Scientist: Let's start with the surface the binder covers. The target is an HNH domain-containing protein from bacteria, and the antibody Fv lies across a mainly helical face with neighbouring loops, where greasy patches sit among polar and charged residues. Numbering runs sequentially along each chain.

The target sequence: MPTTAAQHCMLCQRQVELTFHHLIPRKMHRRAFFKKHYDKAQLQAGIMLCRLCHKTIHRFYDEMTLAKEYNSLALLLTSEKVQQHIEWAKKQR

The starting binder, VH then VL: VH: EVQLVESGGGLVQPGGSLRLSCAASGFTSGNYFIHWVRQAPGKGLEWVARIDPLWQITRYADSVKGRFTISADTSKNTAYLQMNSLRAEDTAVYYCARTILTLSASDQYFEYWGQGTLVTVSS VL: DIQMTQSPSSLSASVGDRVTITCRASQDLSVSGFNLLAWYQQKPGKAPKLLIYWGSELQSGVPSRFSGSGSGTDFTLTISSLQPEDFATYYCQQARTLLRTFGQGTKVEIK

Predicted starting complex, target first:
């Protein structure tokens, strides 16, 4: 599954301008626990999201919660808030 | 080759307790979840609990909340299910299960399973 | 809770038959273009084995005679030409929520 080559938002599927979302947010990379328990590839892993979806997941969850509980696409998709957002967002434009 | 081995099953009276273990081997990193799934004799599969061994984040089925506790010891690659206040309806084969790390849905589907351990709750 | 209902509960078939099993979810399992449903095979005394994920994706090592189709709330597992080793019980499982739920199972027996 390509994360940096995607032509559409990995959440809402719209073909709009994309930004890179670190599955473990960059603020967490400097913390000793994350340096100890995750390798460089895991810390750099991410998905391409439109700006709307990217801002929305950070509004829903703080960065520690994203890093602990929603650090994969599969986990994000199980969030009821994210699911509801996706249904709304896919209808925009 | 990932292997999961359950142990600790047996016969117990209602209201009693048991602790199950799930020993894992054959993998190199700790970015996985461990689950317990049970199957009553002649019945279907029922998910019981999940743990993220790194963060100790747990989830439980409503049928076991408050009675069962899942835990994990990453130094031993072992997960545990502490079952208290056991009832007859808890009688089942208990499987531990794990997702494969190479899939984007690694925490959603059970790709590796142990052989199960039988728990019988009977007067 | 998402309820999963399989049909039929059991069926009898001969080697070489085309077999279909259906699974209906109480809620739409489509999220972000993914159908969050899996199929498992279980033989007596054995742990379940994953066959299909995301509704239609074949797990590595699973014979191509197995296929999954459907979307939304209605899904089908098909065995195009039943083999002796395929006599087993089959379960669907939703993965839309963290509280996984399985269908009640479909037993495929030799005729």
């Amino acid at each position: 599954m390509p994360t940096t080559a995607a032509q559409h938002c990995m959440l809402c599927q719209r073909q709009v301008e994309l930004t890179f979302h670190h599955l473990i947010p960059r603020k967490m990379h400097r913390r000793a626990f994350f340096k100890k328990h995750y390798d460089k590839a895991q810390l750099q892993a991410g998905i391409m999201l439109c700006r709307l979806c990217h801002k929305t997941i950070h509004r829903f969850y703080d960065e520690m919660t994203l890093a602990k509980e929603y650090n994969s696409l599969a986990l994000l998709l199980t969030s009821e808030k994210v699911q509801q957002h996706i249904e709304w967002a896919k209808k925009q434009r | 080759e990932v292997q999961l081995v359950e142990s600790g099953g047996g016969l117990v009276q209602p209201g009693g307790s048991l602790r199950l273990s799930c020993a894992a081997s054959g993998f190199t990193s700790g970015n996985y979840f461990i689950h317990w799934v049970r199957q009553a004799p002649g019945k279907g599969l029922e998910w019981v609990a999940r743990i993220d061994p790194l963060w100790q984040i747990t989830r439980y089925a409503d049928s076991v909340k408050g009675r069962f506790t899942i835990s994990a010891d990453t130094s031993k690659n072992t997960a545990y299910l502490q079952m208290n206040s056991l009832r007859a309806e808890d009688t089942a084969v208990y499987y531990c299960a794990r997702t494969i790390l190479t899939l984007s849905a690694s925490d959603q589907y059970f790709e590796y399973w142990g052989q199960g351990t039988l728990v019988t709750v009977s007067s | 809770d998402i309820q999963m209902t399989q049909s039929p509960s059991s069926l009898s078939a001969s080697v070489g038959d085309r077999v279909t099993i259906t699974c209906r979810a109480s809620q739409d399992l489509s999220v972000s273009g993914f159908n969050l449903l899996a199929w498992y095979q279980q033989k007596p005394g054995k742990a379940p084995k994953l066959l299909i994920y995301w509704g239609s994706e074949l797990q590595s090592g699973v014979p191509s005679r197995f296929s999954g189709s459907g979307s939304g709330t209605d899904f089908t597992l098909t065995i195009s030409s039943l083999q002796p080793e395929d006599f087993a019980t089959y379960y669907c499982q939703q993965a839309r929520t963290l509280l996984r739920t399985f269908g009640q199972g479909t037993k495929v027996e030799i005729k």

What holds the starting design in place?

Colleague: In the model, VH L54 and W55 cover the target's F33 at one end, and W55 also hydrogen-bonds to the target's Y38. Nearby, VH R59 forms a salt bridge with the target's E69. At the other end, VL F34 rests against the target's L73 and L77, VL S32 hydrogen-bonds around the target's M10 to Q13 loop, and VL R96 reaches the target's Q83. All of this, poses and binding verdicts alike, comes from computed structures; none of it has been measured.

Scientist: The first variant carries two VL mutations, F34Y and L36F. How does it fare?

Colleague: It is predicted to bind much better than the start, so it becomes the parent. VL Y34 keeps the target's L73 and L77, adds P2, and hydrogen-bonds to Q13 and to the backbone of M10. VL L36 has no lasting contact, whereas F36 covers the target's A74 and L77. Tyrosine's hydroxyl probably helps by adding polarity to an aromatic ring, but the two mutations are not separated.

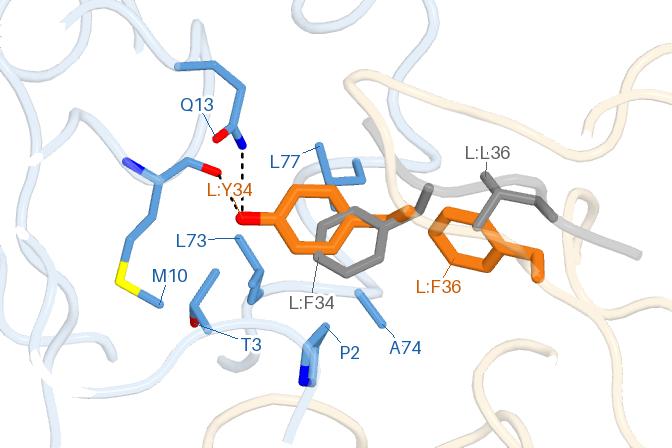
VL F34Y and L36F, with old side chains gray, new ones orange and target residues including M10, Q13, L73, A74 and L77 blue. Only one of the repeated predictions is pictured each time, with dashes for its possible hydrogen bonds; the description keeps to bonds found in a majority of the models.

Scientist: Next, VH A105L with VL F36L. What is the outcome?

Colleague: The predicted effect is strongly negative, and the parent stays. VL L36 gives up the target's A74 and L77, which may reflect the loss of a flat aromatic ring. VH A105 only grazes the target's S72 and A74, and L105 touches nothing consistently. The neighbouring VH S104 and S106 also lose their hydrogen bonds to the target's A74 and S72. The pair cannot be split.

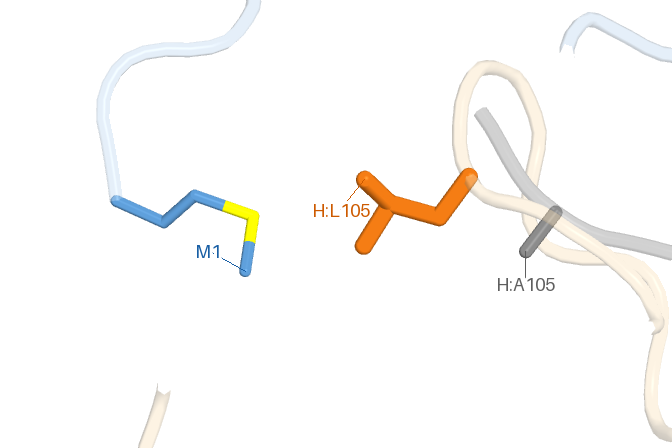
VH A105L, with the old binder laid onto the new pose and the target's M1 drawn.

Scientist: What about VH L54F with VL F36Y?

Colleague: This variant is expected to be a much weaker binder, so the parent is unchanged. In the parent, VH L54 nestles against the target's F33, H37 and Y38, and VL F36 against A74 and L77. The variant has no reliably placed pose, so contacts cannot say which mutation hurts, or how.

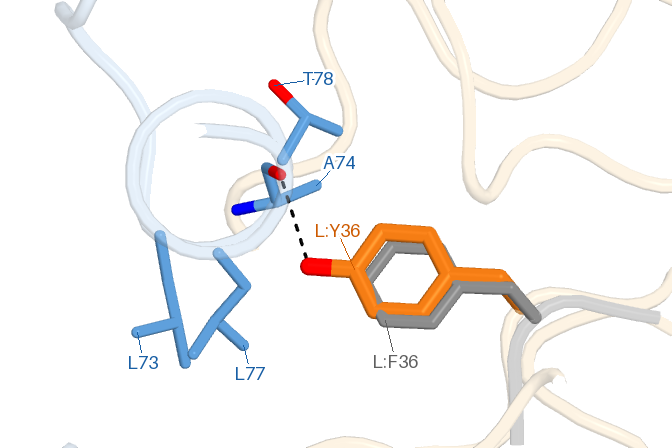
VL F36Y beside the target's L73, A74, L77 and T78.

Scientist: And VH S29N together with VH A105L?

Colleague: It is predicted to bind worse; the parent holds. VH S29 hydrogen-bonds to the target's D39, and N29 does not, although asparagine is also polar. VH L105 again finds no lasting partner, and again the VH S104 and S106 hydrogen bonds disappear. Leucine's extra bulk may disturb this loop, though S29N could contribute too.

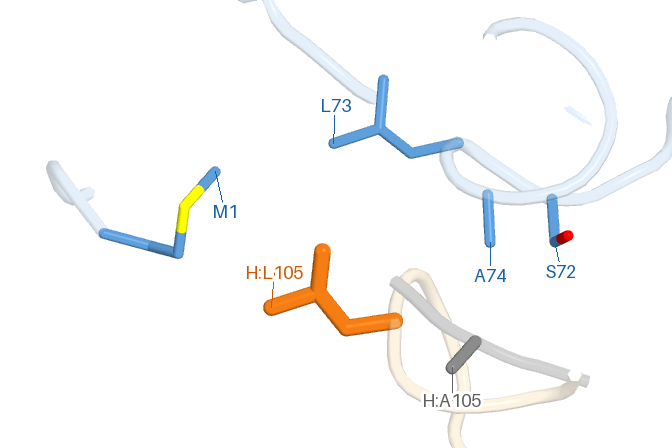
VH A105L near the target's M1, S72, L73 and A74.

Scientist: Now VH S106K and VL F36W. Where does that land?

Colleague: The predicted effect is negative, and the parent remains. VL W36 still covers the target's A74 and L77, so those contacts don't account for the drop. VH K106 loses the serine's hydrogen bond to the target's S72, and VH S104 loses its backbone pairing with A74. VH D107 picks up a hydrogen bond to S72, without rescuing the variant. Lysine's length and charge may suit this spot poorly.

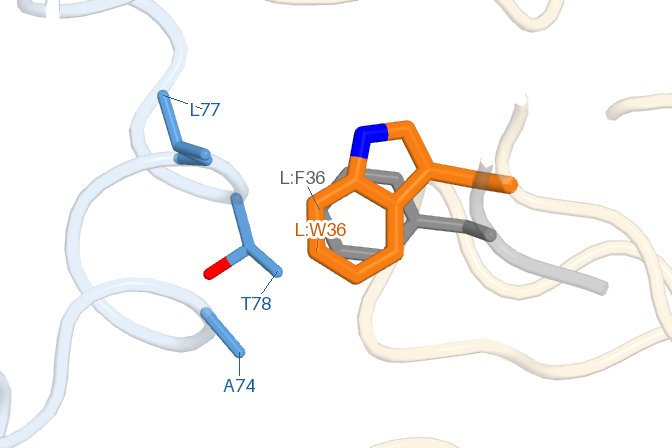
VL F36W against the target's A74, L77 and T78.

Scientist: The next variant has VH I57L and VL W54F. Better or worse?

Colleague: Worse, by prediction, so nothing carries forward. VH I57 has only slight contact with the target's K68 and E69; L57 sits more firmly on E69 alone. VL W54 covers the target's P2 and A74, and F54 reaches neither, perhaps because phenylalanine is smaller. The VH S104 and S106 hydrogen bonds go as well.

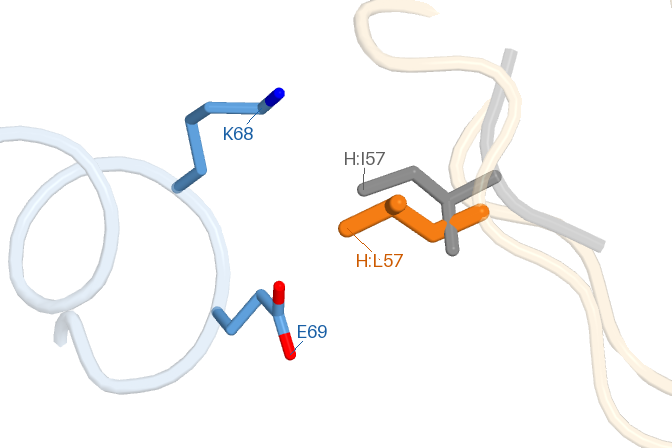
VH I57L beside the target's K68 and E69.

Scientist: How do VH N31D and VH S104A do?

Colleague: They make for a much weaker expected binder, and the parent stands. VH D31 still rests against the target's Y38, so that contact doesn't explain the loss. VH A104 gives up P2 and the backbone hydrogen bond with the target's A74. VL Y34 also loses its hydrogen bond to the backbone of M10. Since alanine still has a backbone able to pair, the side-chain change alone doesn't explain the broken bond.

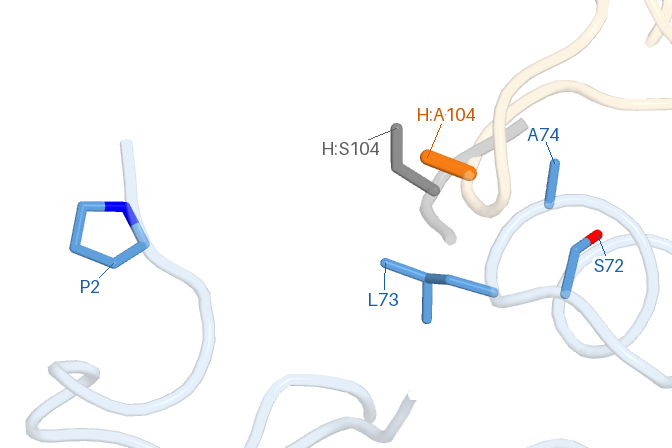
VH S104A near the target's P2, S72, L73 and A74.

Scientist: Then VH L54I with VL Y34R?

Colleague: This one is predicted to bind worse, leaving the parent in place. VH I54 keeps every contact of L54: the target's F33, H37 and Y38. VL R34 loses both of tyrosine's hydrogen bonds and only skims M10, L73 and L77. A likely reason is that a charged, non-aromatic side chain suits the greasy L73 and L77 poorly.

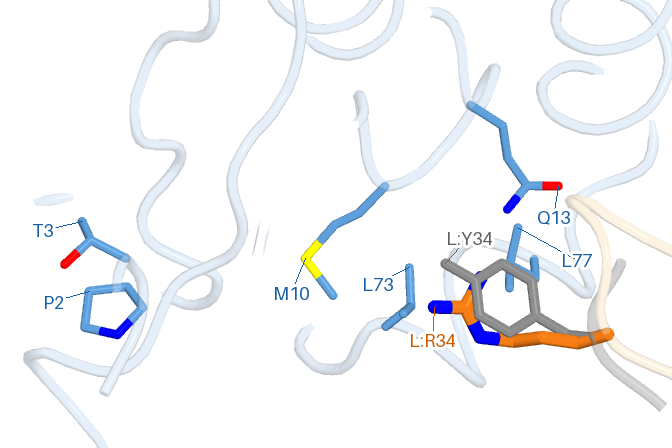
VL Y34R near the target's P2, M10, Q13, L73 and L77.

Scientist: Two VL mutations next, W54F and E57P.

Colleague: The predicted effect is negative, and the parent is kept. VL F54 again misses the target's P2 and A74, and P57 drops the contact E57 has with M1. VH L101 and L103 gain the target's L75 and L23, but the hydrogen bonds from VH S104 and S106 vanish. The smaller ring at VL 54 is a plausible cause, not an isolated one.

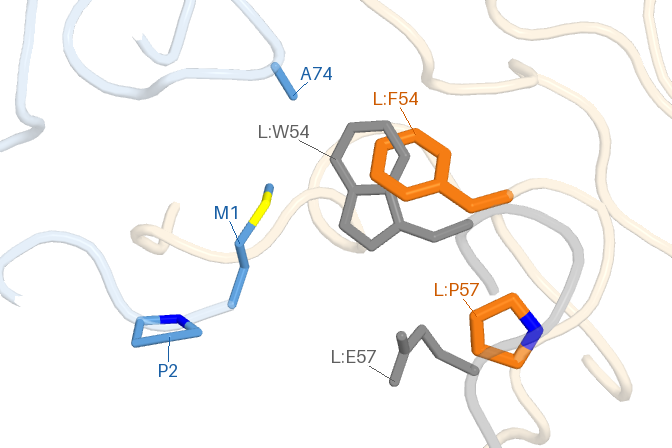
VL W54F and E57P near the target's M1, P2 and A74.

Scientist: What happens with VH W55F and VH L103G?

Colleague: The variant is expected to be a weaker binder, so the parent stays. VH F55 keeps the target's F33 and K68 but loses F34 and the hydrogen bond to Y38, which a phenylalanine side chain cannot make. VH G103 loses a backbone hydrogen bond with the target's L73. Either change could matter.

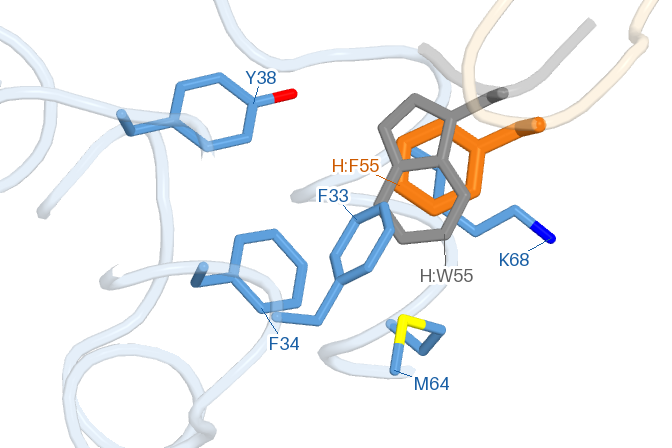
VH W55F among the target's F33, F34, Y38, M64 and K68.

Scientist: And VH L101M with VL E57K?

Colleague: Predicted binding is about the same, and the parent is retained. VH L101 has only a faint contact with the target's Q42, which M101 lacks. VL K57 leaves M1, and three other binder residues let go of P2. The near-tie suggests that these contacts at the target's first two residues count for little.

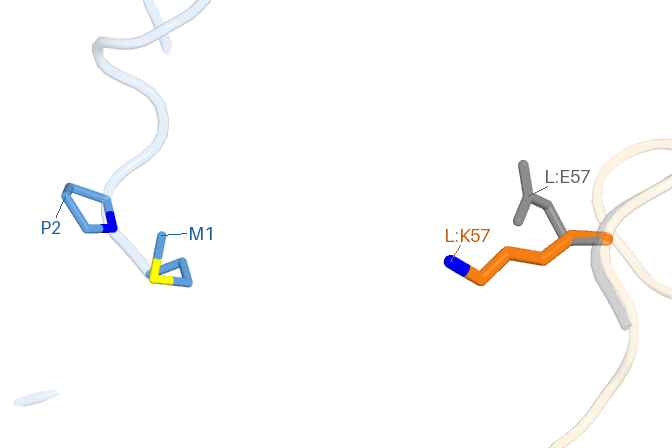
VL E57K near the target's M1 and P2.

Scientist: How about VH W55E and VL Y34F?

Colleague: It is predicted to bind much worse, and the parent does not change. VH W55 normally covers the target's F33, F34 and K68, while VL Y34 contacts L73 and L77 and hydrogen-bonds to Q13 and the backbone of M10. Glutamate offers no aromatic surface and phenylalanine no hydroxyl, so either swap could cost binding. Without a trustworthy pose, their shares stay unknown.

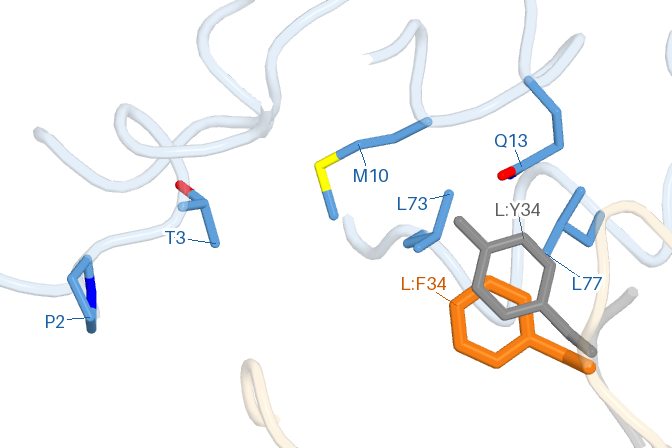
VL Y34F near the target's P2, M10, Q13, L73 and L77.

Scientist: Next come VH S106A and VL L98K.

Colleague: No real change is predicted, so the parent stays. VH A106 loses the hydrogen bond to the target's S72 and just brushes S72 and L75. VL L98 has only a faint contact with L75, and K98 has none. VL F36 meanwhile gains T78. The serine's hydrogen bond therefore looks helpful at most, not essential.

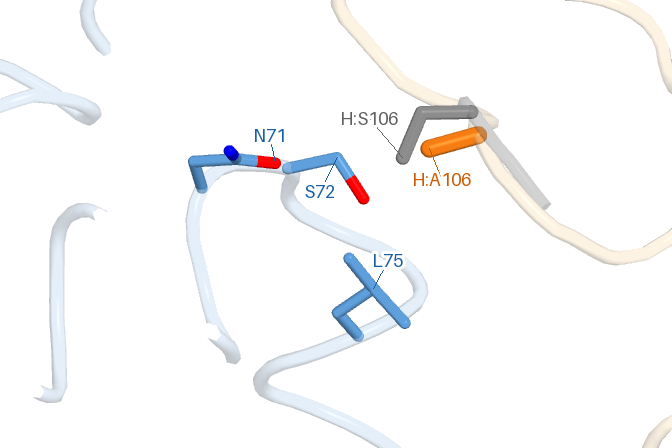
VH S106A near the target's N71, S72 and L75.

Scientist: Now VH I57M with VL T97N?

Colleague: The predicted effect is positive, and both mutations enter the parent. VH M57 makes firm contact with the target's K68 and E69, where I57 only grazes them; methionine's longer side chain may help. VH G30 also gains a backbone hydrogen bond with H37. VL position 97 touches nothing consistently before or after. The contacts therefore favor M57 as the source, without proving it.

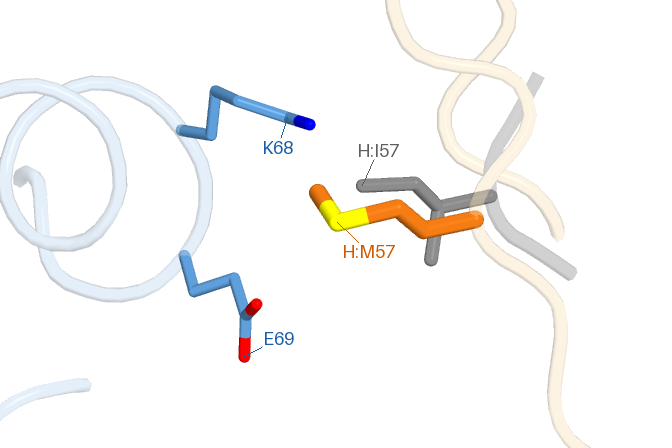
VH I57M beside the target's K68 and E69.

Scientist: On that parent, what do VH L103G and VH S104I do?

Colleague: They are predicted to bind worse, and the parent is unchanged. VH G103 loses the backbone hydrogen bond with the target's L73, and I104 loses the one with A74. The new isoleucine does rest against L73, but this added greasy contact apparently doesn't make up for the lost pairing.

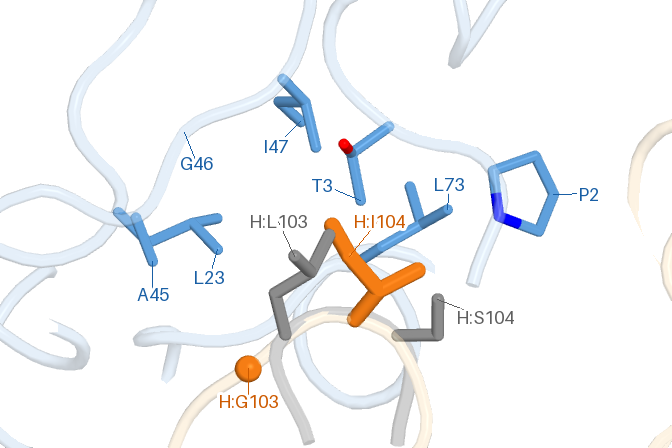
VH L103G and S104I near the target's L23, A45, G46 and L73.

Scientist: And VH L103I with VL L98V?

Colleague: This variant is expected to be a stronger binder and becomes the parent. VH I103 keeps the backbone hydrogen bond with the target's L73 and adds L23 and A45. Isoleucine is as greasy as leucine, so its different shape may be what fits. VL V98 gives up faint contacts with L75 and T78, while VL F36 gains T78. Credit remains shared.

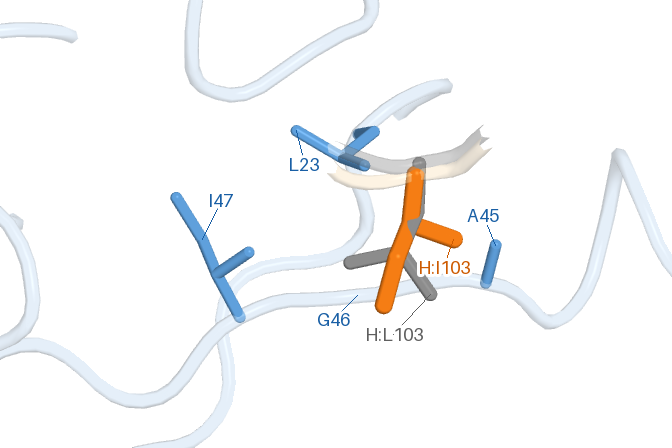
VH L103I near the target's L23, A45, G46 and I47.

Scientist: What about VH N31L and VH Q108I?

Colleague: The predicted effect is strongly negative; the parent stands. VH L31 loses the target's Y38, while I108 still covers A74. Three backbone hydrogen bonds also go, from VH G30, I103 and S104 to the target's H37, L73 and A74. Replacing polar asparagine with a greasy side chain may be part of the trouble.

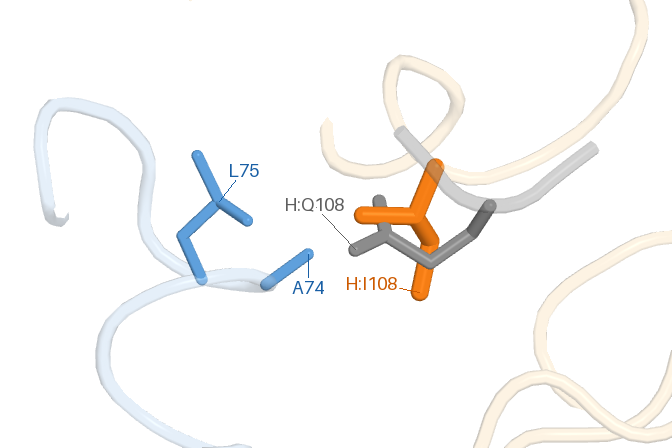
VH Q108I near the target's A74 and L75.

Scientist: Then VL S32D with VL F36W?

Colleague: It is predicted to bind much worse, so the parent is kept. VL S32 hydrogen-bonds to the backbone of the target's L11, uses its own backbone to bond Q13, and touches I86. VL F36 covers A74, L77 and T78. Aspartate brings a negative charge that may not suit this loop, but with no dependable pose the contacts cannot confirm it.

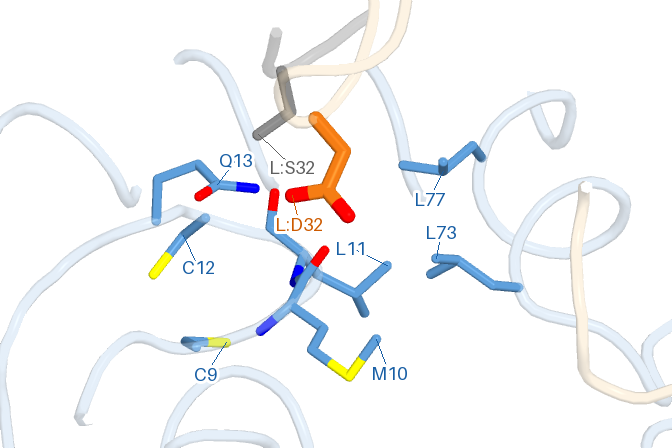
VL S32D laid onto the earlier design's pose, near the target's M10, L11, Q13, L73 and L77.

Scientist: Which design is the overall best, then?

Colleague: The parent from VH L103I and VL L98V. It carries VH I57M and L103I with VL F34Y, L36F, T97N and L98V, and it is predicted to bind much better than the start.

The final binder, VH then VL: VH: EVQLVESGGGLVQPGGSLRLSCAASGFTSGNYFIHWVRQAPGKGLEWVARIDPLWQMTRYADSVKGRFTISADTSKNTAYLQMNSLRAEDTAVYYCARTILTISASDQYFEYWGQGTLVTVSS VL: DIQMTQSPSSLSASVGDRVTITCRASQDLSVSGYNFLAWYQQKPGKAPKLLIYWGSELQSGVPSRFSGSGSGTDFTLTISSLQPEDFATYYCQQARNVLRTFGQGTKVEIK

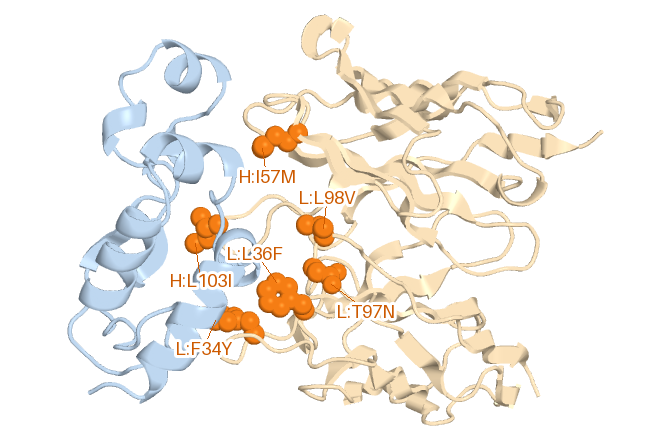
The whole final complex, with target pale blue, binder pale orange and the side chains that differ from the start as orange spheres.

Scientist: So what does this target want from a binder?

Colleague: The predictions favor aromatic side chains on VL over the target's L73 to T78 stretch. Position 34 favors tyrosine, which pairs a ring with hydrogen bonds; arginine and phenylalanine both appear in losing pairs. Position 36 favors phenylalanine. Leucine, tyrosine and tryptophan there all sit in weaker variants, though tryptophan keeps the main contacts. Tryptophan suits VL 54, and a small polar serine suits VL 32.

On VH, W55 favors its full ring and hydrogen bond over the target's F33, F34, K68 and Y38. L54 supports it, and isoleucine keeps the same contacts. Position 57 favors a long, flexible methionine by K68 and E69. Position 103 favors isoleucine, while glycine loses twice. Serine at 104 and asparagine at 31 also look worth keeping.

What to avoid is bulk at VH 105, lysine at VH 106, and swaps that coincide with lost backbone pairing to the target's L73 and A74. VH 106 tolerates alanine, and VL 57 tolerates lysine. Every mutation here is tested in a pair, so these are leanings to check one at a time, and real binding remains unknown.